The target was a GNAT family acetyltransferase from Eubacteriales.

Target sequence: MEKELWLPTLSHFQNDNGWSGSSGVLCYEIEKPKEETMTVVLWYGPFCRQYAEEMERRQFPVTEDGIEAMRAWLMERAAAMNAAPERTPADTLAWYQKTAAEKRAEKK

Starting minibinder sequence: SKEELLEELRQMYRDSYRYWSRVVEGDTRAYEEYGEAAREQLEDNIAAFQRMLRTMEAMIEIAEAMN

Structure prediction before any mutation:
């Protein structure tokens, strides 16, 4: 049986609740619904959204079909991200240092 | 400076720890309600949380060794 991404039920989202999760290196956040529409943001992890560029954003209706479309999209994107080579801690630190050094230079 | 970088990394660690705690808490509730259907996801995300922690520790260790 294929491993499936578990997501909360329709009533969870109908009660204006969000959800946060991950699948391998993919991280995502399902924001609290507005006007019966869920906004989903996903990014390459493993850090929280604040420290990663927002990769992709899509909206889905708060319906059973909408949840299934959202599940399918998240699973597709996770499979794509998990197929790529993982970044090493050294590579991640080097990238972060360049960004931080640029910000410090602007500060002066 | 090295000190500023280390402070930023430690803050990133704390912020990401809070995010992953929320992920695992949600999956724990799903496991309690749905059992085996959510169990593998909980286990996978606990492992991912632990890998995030090891990654941050490695990054901090590398930064501490810099001149």
């Amino acid at each position: 049986m294929e491993k499936e991404l578990w997501l909360p039920t329709l009533s969870h989202f109908q009660n204006d609740n969000g959800w946060s999760g991950s699948s391998g290196v993919l991280c995502y956040e399902i924001e609290k619904p507005k006007e019966e529409t869920m906004t989903v943001v996903l990014w390459y992890g493993p850090f929280c959204r604040q420290y990663a560029e927002e990769m992709e954003r899509r909206q889905f209706p708060v319906t059973e079909d909408g949840i299934e479309a959202m599940r399918a999209w998240l699973m597709e994107r996770a499979a794509a991200m998990n197929a790529a080579p993982e970044r090493t801690p050294a590579d991640t630190l080097a990238w972060y240092q360049k960004t931080a050094a640029e910000k410090r230079a602007e500060k002066k | 400076s090295k000190e500023e970088l280390l402070e930023e990394l430690r803050q990133m660690y704390r912020d990401s720890y809070r995010y992953w705690s929320r992920v695992v808490e949600g999956d724990t509730r799903a496991y309690e309600e749905y059992g085996e259907a959510a169990r593998e996801q909980l286990e996978d995300n606990i492992a991912a949380f632990q890998r995030m922690l090891r990654t941050m520790e490695a990054m901090i260790e590398i930064a501490e060794a810099m001149n």

All structures and binding changes described here were predicted by computation, not observed.

## Trial 1: Position 11

Glutamine 11, in the binder's first helix, grazed target Tyr51. Its mutation to tyrosine was evaluated, and the predicted effect was neutral. The ring made no closer contact, and the starting design remained the template for further mutations.

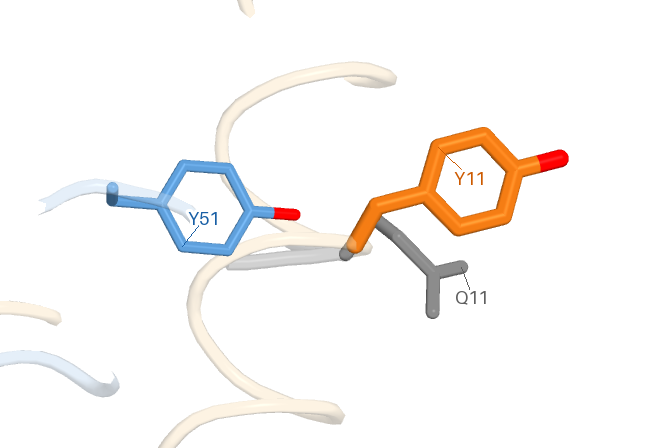
Glutamine 11 (gray) to tyrosine (orange), beside target Tyr51 (blue). The close-ups each come from a single predicted structure, whose polar contacts are dashed; only those that persist from model to model count as bonds in the text.

## Trial 2: Positions 37 and 52

In the second helix, alanine 37 was changed to phenylalanine and methionine 52 to isoleucine. Ala37 had brushed target Trp6, while Met52 rested on target Pro46 and Phe47. Predicted affinity fell. Phe37 packed against Trp6, but Ile52 lost Phe47, and binder Trp20 lost its hydrogen bond to the Pro46 backbone. Branched isoleucine may have fitted less well than flexible methionine.

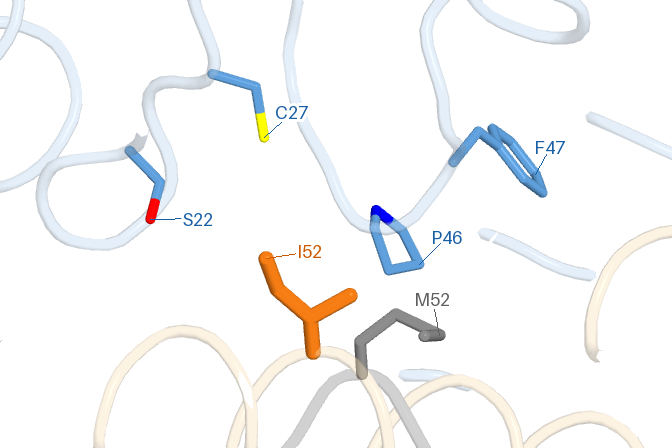
Methionine 52 to isoleucine, near target Pro46 and Phe47.

## Trial 3: Positions 30 and 58

Alanine 30 to valine and alanine 58 to tryptophan enlarged residues lying against target Trp6 and Pro89, respectively. The computed verdict was an equivalent binder. Both contacts persisted and Val30 added target Trp19, but the extra bulk apparently offered little.

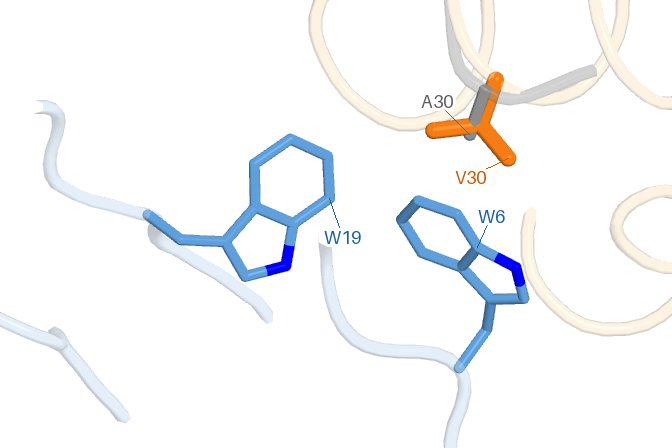
Alanine 30 to valine, with target Trp6 and Trp19.

## Trial 4: Positions 16 and 40

Serine 16 to asparagine was paired with glutamate 40 to glycine. Ser16, in the first helix, had touched target Phe47 and hydrogen-bonded to the backbone of target Cys48; Glu40 had leaned on target Lys3. This sequence was predicted to bind more tightly and became the template.

Asn16 kept both interactions and also packed against Cys48, while Gly40 nearly let go of Lys3. The longer polar side chain may have filled its site better, although neither mutation was tested alone.

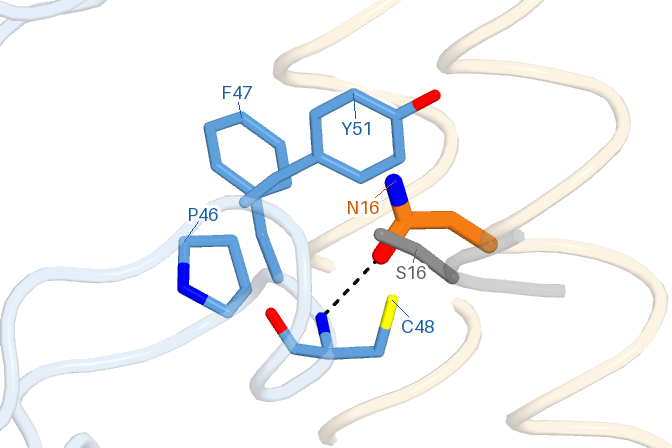
Serine 16 to asparagine, beside target Phe47 and Cys48.

## Trial 5: Positions 16 and 34

Asparagine 16 to valine replaced the amide bonded to target Cys48, and tyrosine 34 to valine replaced a ring lying on target Trp6 and Thr9. The complex was expected to form less readily. Val16 still packed but lost the hydrogen bond, and Val34 fell short of Thr9. Either loss could have mattered.

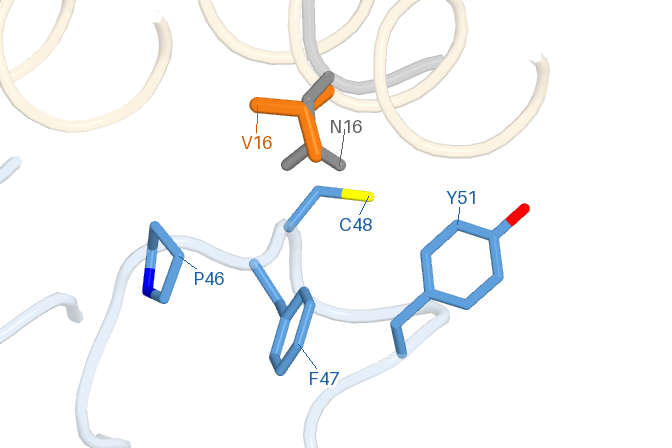
Asparagine 16 to valine, beside target Phe47 and Cys48.

## Trial 6: Positions 16 and 66

Asparagine 16 to leucine, again at target Cys48, accompanied methionine 66 to threonine, in the binder's tail, which had skimmed target Gln97. The prediction was unfavorable. Thr66 had no lasting contact, and binder Met52, Thr55 and Met56 came away from target Phe47. Leucine, though close to asparagine in size, could not supply its hydrogen bond, suggesting that polarity mattered at 16.

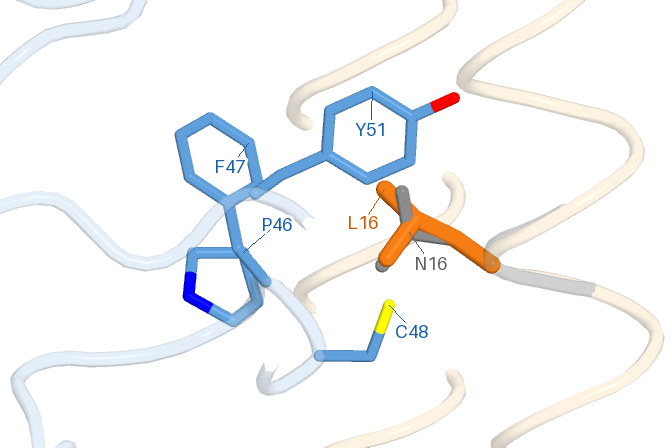
Asparagine 16 to leucine, beside target Phe47 and Cys48.

## Trial 7: Positions 37 and 66

Alanine 37 to glycine and methionine 66 to arginine altered faint contacts with target Trp6 and Gln97. Modelled affinity held steady. The Gly37 backbone hydrogen-bonded to Trp6 and Arg66 to Gln97, but such peripheral bonds may merely have replaced bonds to water.

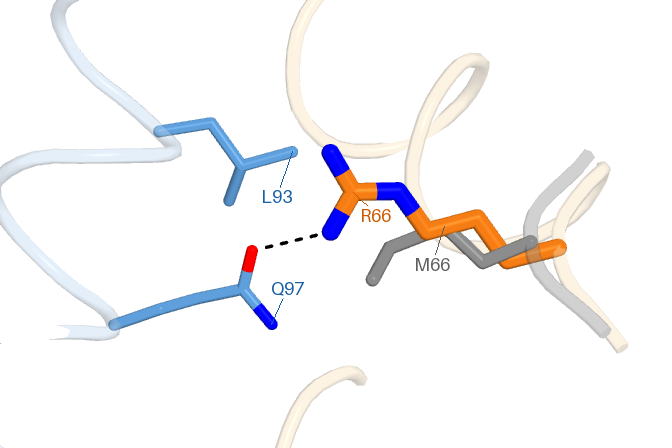
Methionine 66 to arginine, near target Leu93 and Gln97.

## Trial 8: Positions 16 and 59

Asparagine 16, the partner of target Cys48, was changed to tryptophan, and methionine 59 to tyrosine. Met59, in the second helix, had nestled among target Phe47, Pro89, Thr92 and Leu93. The predicted verdict was a severely impaired binder.

Both rings kept their neighbors, but the Cys48 hydrogen bond vanished, and binder Leu5 and Leu9 lost target Tyr96. The bulkier side chains may have wedged the surfaces apart.

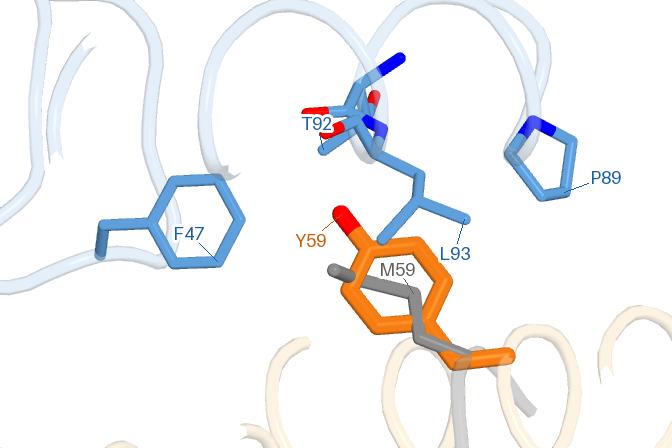
Methionine 59 to tyrosine, among target Phe47, Pro89, Thr92 and Leu93.

## Trial 9: Positions 20 and 51

Tryptophan 20 to isoleucine was combined with arginine 51 to histidine. Trp20 had covered target Ser22 and Cys27 and hydrogen-bonded to the target's Pro46 backbone. Arg51 had bonded to the backbone of target Gly24 and formed a salt bridge with target Glu86. The sequence was predicted to bind far more loosely.

Ile20 made no stable contact, and His51 only packed against Pro46. Both probably lacked the reach and chemistry to replace the lost bonds.

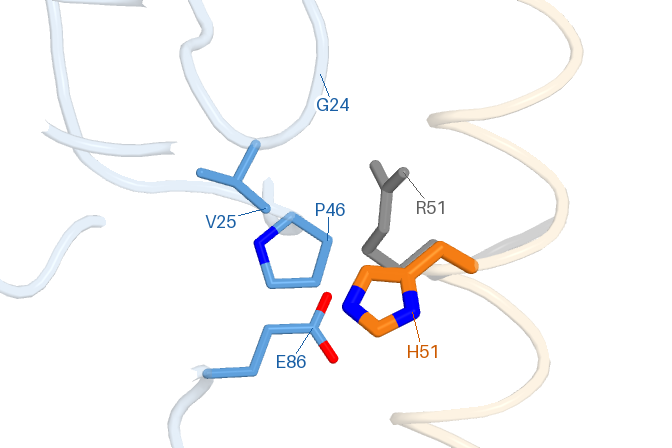
Arginine 51 to histidine, with target Gly24, Pro46 and Glu86.

## Trial 10: Positions 23 and 52

Valine 23, against target Ser20, was changed to phenylalanine, and methionine 52, on target Pro46 and Phe47, to alanine. The complex was expected to form less readily. Phe23 added target Gly21, while Ala52 kept only Pro46. Alanine may have left a gap, though the new ring could also have been responsible.

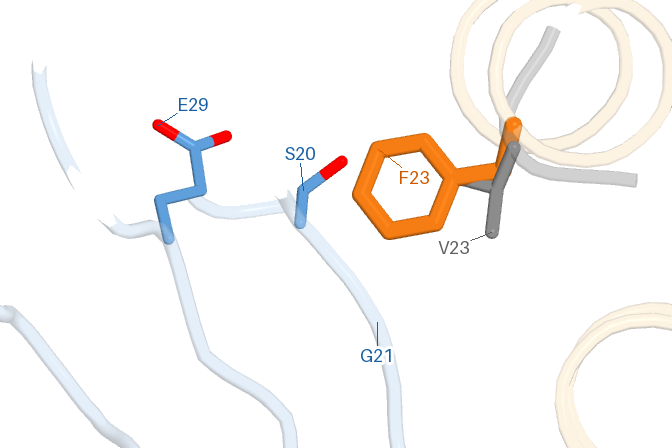
Valine 23 to phenylalanine, near target Ser20 and Gly21.

## Trial 11: Position 12

Methionine 12 to leucine was evaluated where the first helix met target Phe47, Tyr51 and Tyr96. The computed call was neutral. Leucine touched all three rings, suggesting that either hydrophobic side chain suited this aromatic patch.

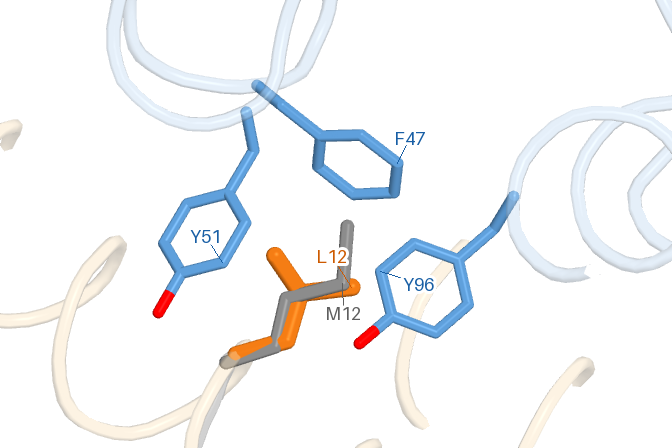
Methionine 12 to leucine, among target Phe47, Tyr51 and Tyr96.

## Trial 12: Positions 38 and 45

Alanine 38 to proline and asparagine 45 to tyrosine modified the second helix. Ala38 had touched target Trp6, and Asn45 had hydrogen-bonded to the backbone and side chain of target Ser22. Predicted affinity dropped.

Pro38 lost Trp6, and Tyr45 traded the Ser22 bonds for bonds to target Trp19 and Tyr28. The exchange may have been poor, or proline may have strained the helix.

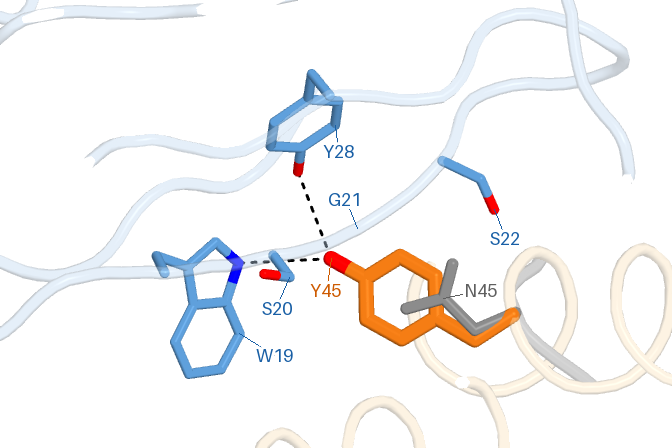
Asparagine 45 to tyrosine, with target Trp19, Ser22 and Tyr28.

## Trial 13: Position 44

Aspartate 44, which scarcely reached target Ser22, was changed to proline. The modelled verdict was an equivalent binder. Contact stayed marginal, and this part of the second helix apparently tolerated a residue that often disrupts helices.

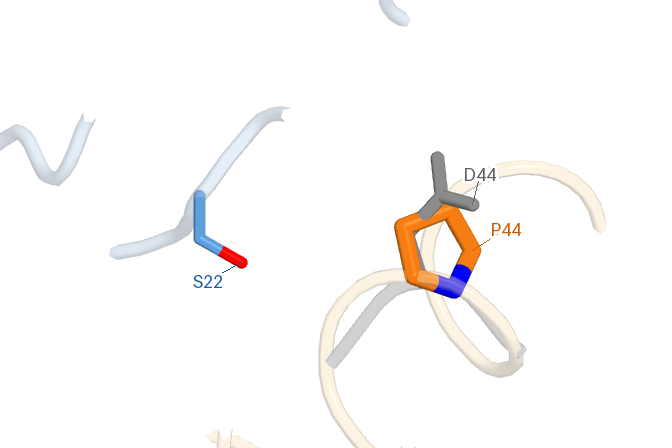
Aspartate 44 to proline, near target Ser22.

## Trial 14: Positions 1 and 41

Serine 1 to glycine came with glutamine 41 to methionine. Ser1 had no regular partner, while Gln41, in the second helix, had brushed target Trp6, Trp19, Ser20 and Tyr28. The sequence was predicted to bind more tightly and became the template.

Gly1 stayed free, whereas Met41 settled against both tryptophans. A flexible nonpolar chain suits aromatic faces, making Met41 the likelier contributor, though it was not tested alone.

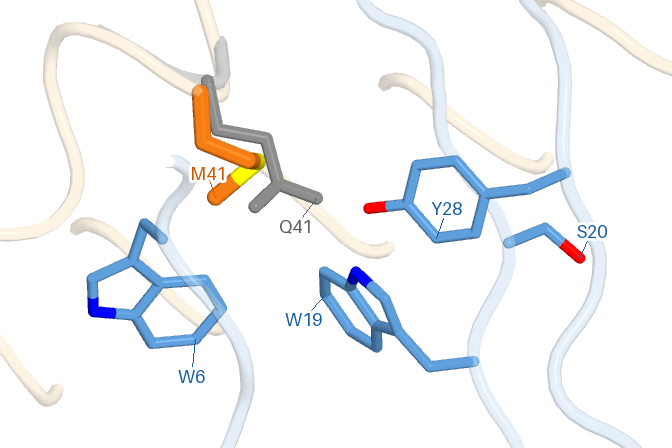
Glutamine 41 to methionine, beside target Trp6 and Trp19.

## Trial 15: Position 48

Alanine 48 to leucine enlarged a second-helix residue just touching target Ser22 and Pro46. The complex was expected to form about as readily. Leu48 packed against both and target Cys27, but binder Met59 lost target Phe47, perhaps offsetting the gain.

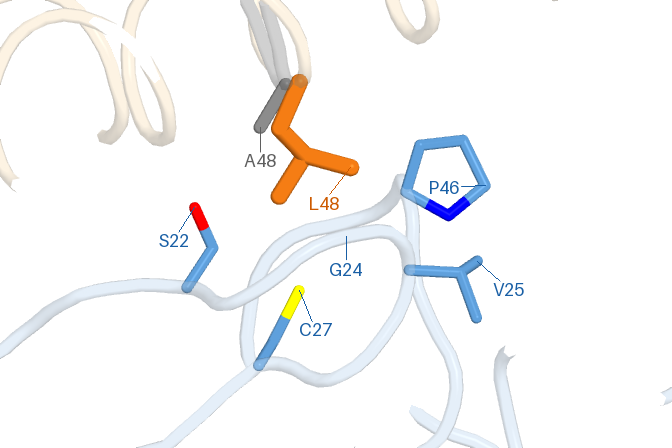
Alanine 48 to leucine, with target Ser22, Cys27 and Pro46.

## Trial 16: Position 27

Aspartate 27, in the first helix, grazed target Trp19. Its mutation to serine was predicted to be favorable, and this variant became the template. Ser27 touched Trp19 just as lightly. Elsewhere, binder Asn16 and Thr55 gained packing on target Cys48 and Pro46, while binder Met52 lost target Phe47. These shifts did not clearly explain the result.

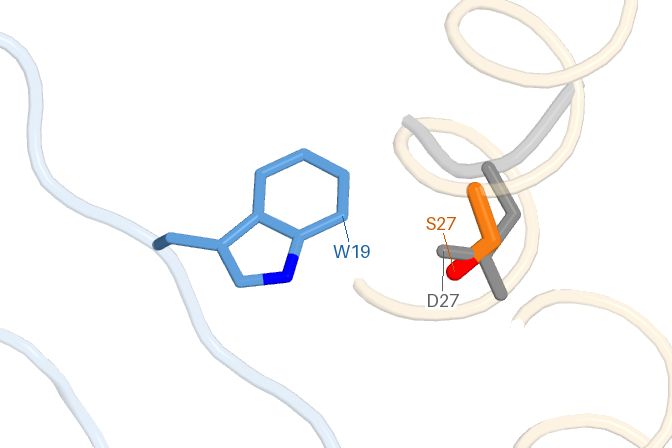
Aspartate 27 to serine, near target Trp19.

## Trial 17: Positions 38 and 52

Alanine 38 to isoleucine and methionine 52 to leucine changed residues resting on target Trp6 and Pro46, respectively. Computed affinity fell. Both contacts survived and Leu52 reached target Phe47, but binder Ala30 lost Trp6. Touching Phe47 was evidently not enough: leucine's branched shape, or crowding by Ile38, may have spoiled the fit.

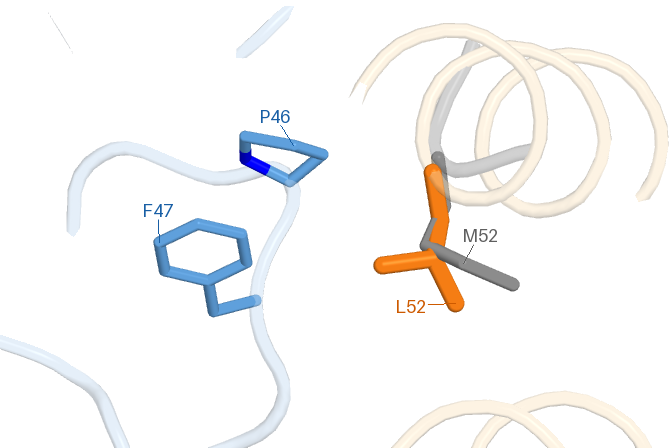
Methionine 52 to leucine, beside target Pro46 and Phe47.

## What the predictions favored

The best design came from trial 16 and was predicted to bind far better than the start. It carried serine 1 to glycine, serine 16 to asparagine, aspartate 27 to serine, glutamate 40 to glycine and glutamine 41 to methionine.

Final sequence: GKEELLEELRQMYRDNYRYWSRVVEGSTRAYEEYGEAARGMLEDNIAAFQRMLRTMEAMIEIAEAMN

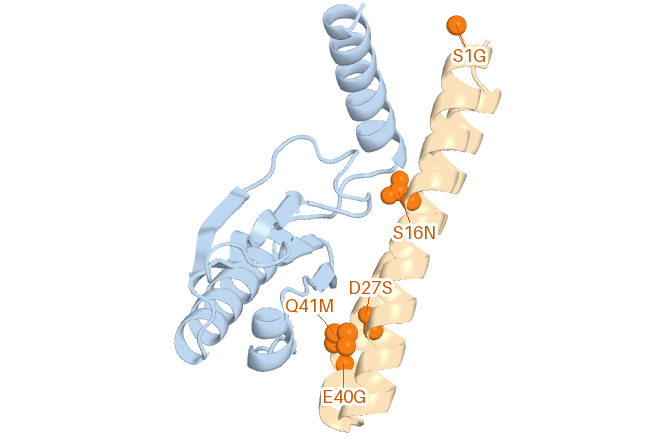
The final complex, with the target pale blue, the binder pale orange and the mutated side chains as orange spheres.

The predictions favored binders that hydrogen-bonded to the target's backbone: binder Asn16 to Cys48, Trp20 to Pro46, Asn45 to Ser22 and Arg51 to Gly24, with the arginine also pairing with target Glu86. Around these, they favored flexible nonpolar side chains: Met41 against target Trp6 and Trp19, Met52 on target Pro46, Met59 between target Phe47 and Leu93, and methionine or leucine at 12.

Changes to avoid, all inferred from paired mutations, were hydrophobic residues at 16, shorter ones at 20 and 51, tyrosine at 45 or 59, and replacements for Ala38 or Met52. Added bulk or hydrogen bonds at the rim were not enough to raise predicted affinity.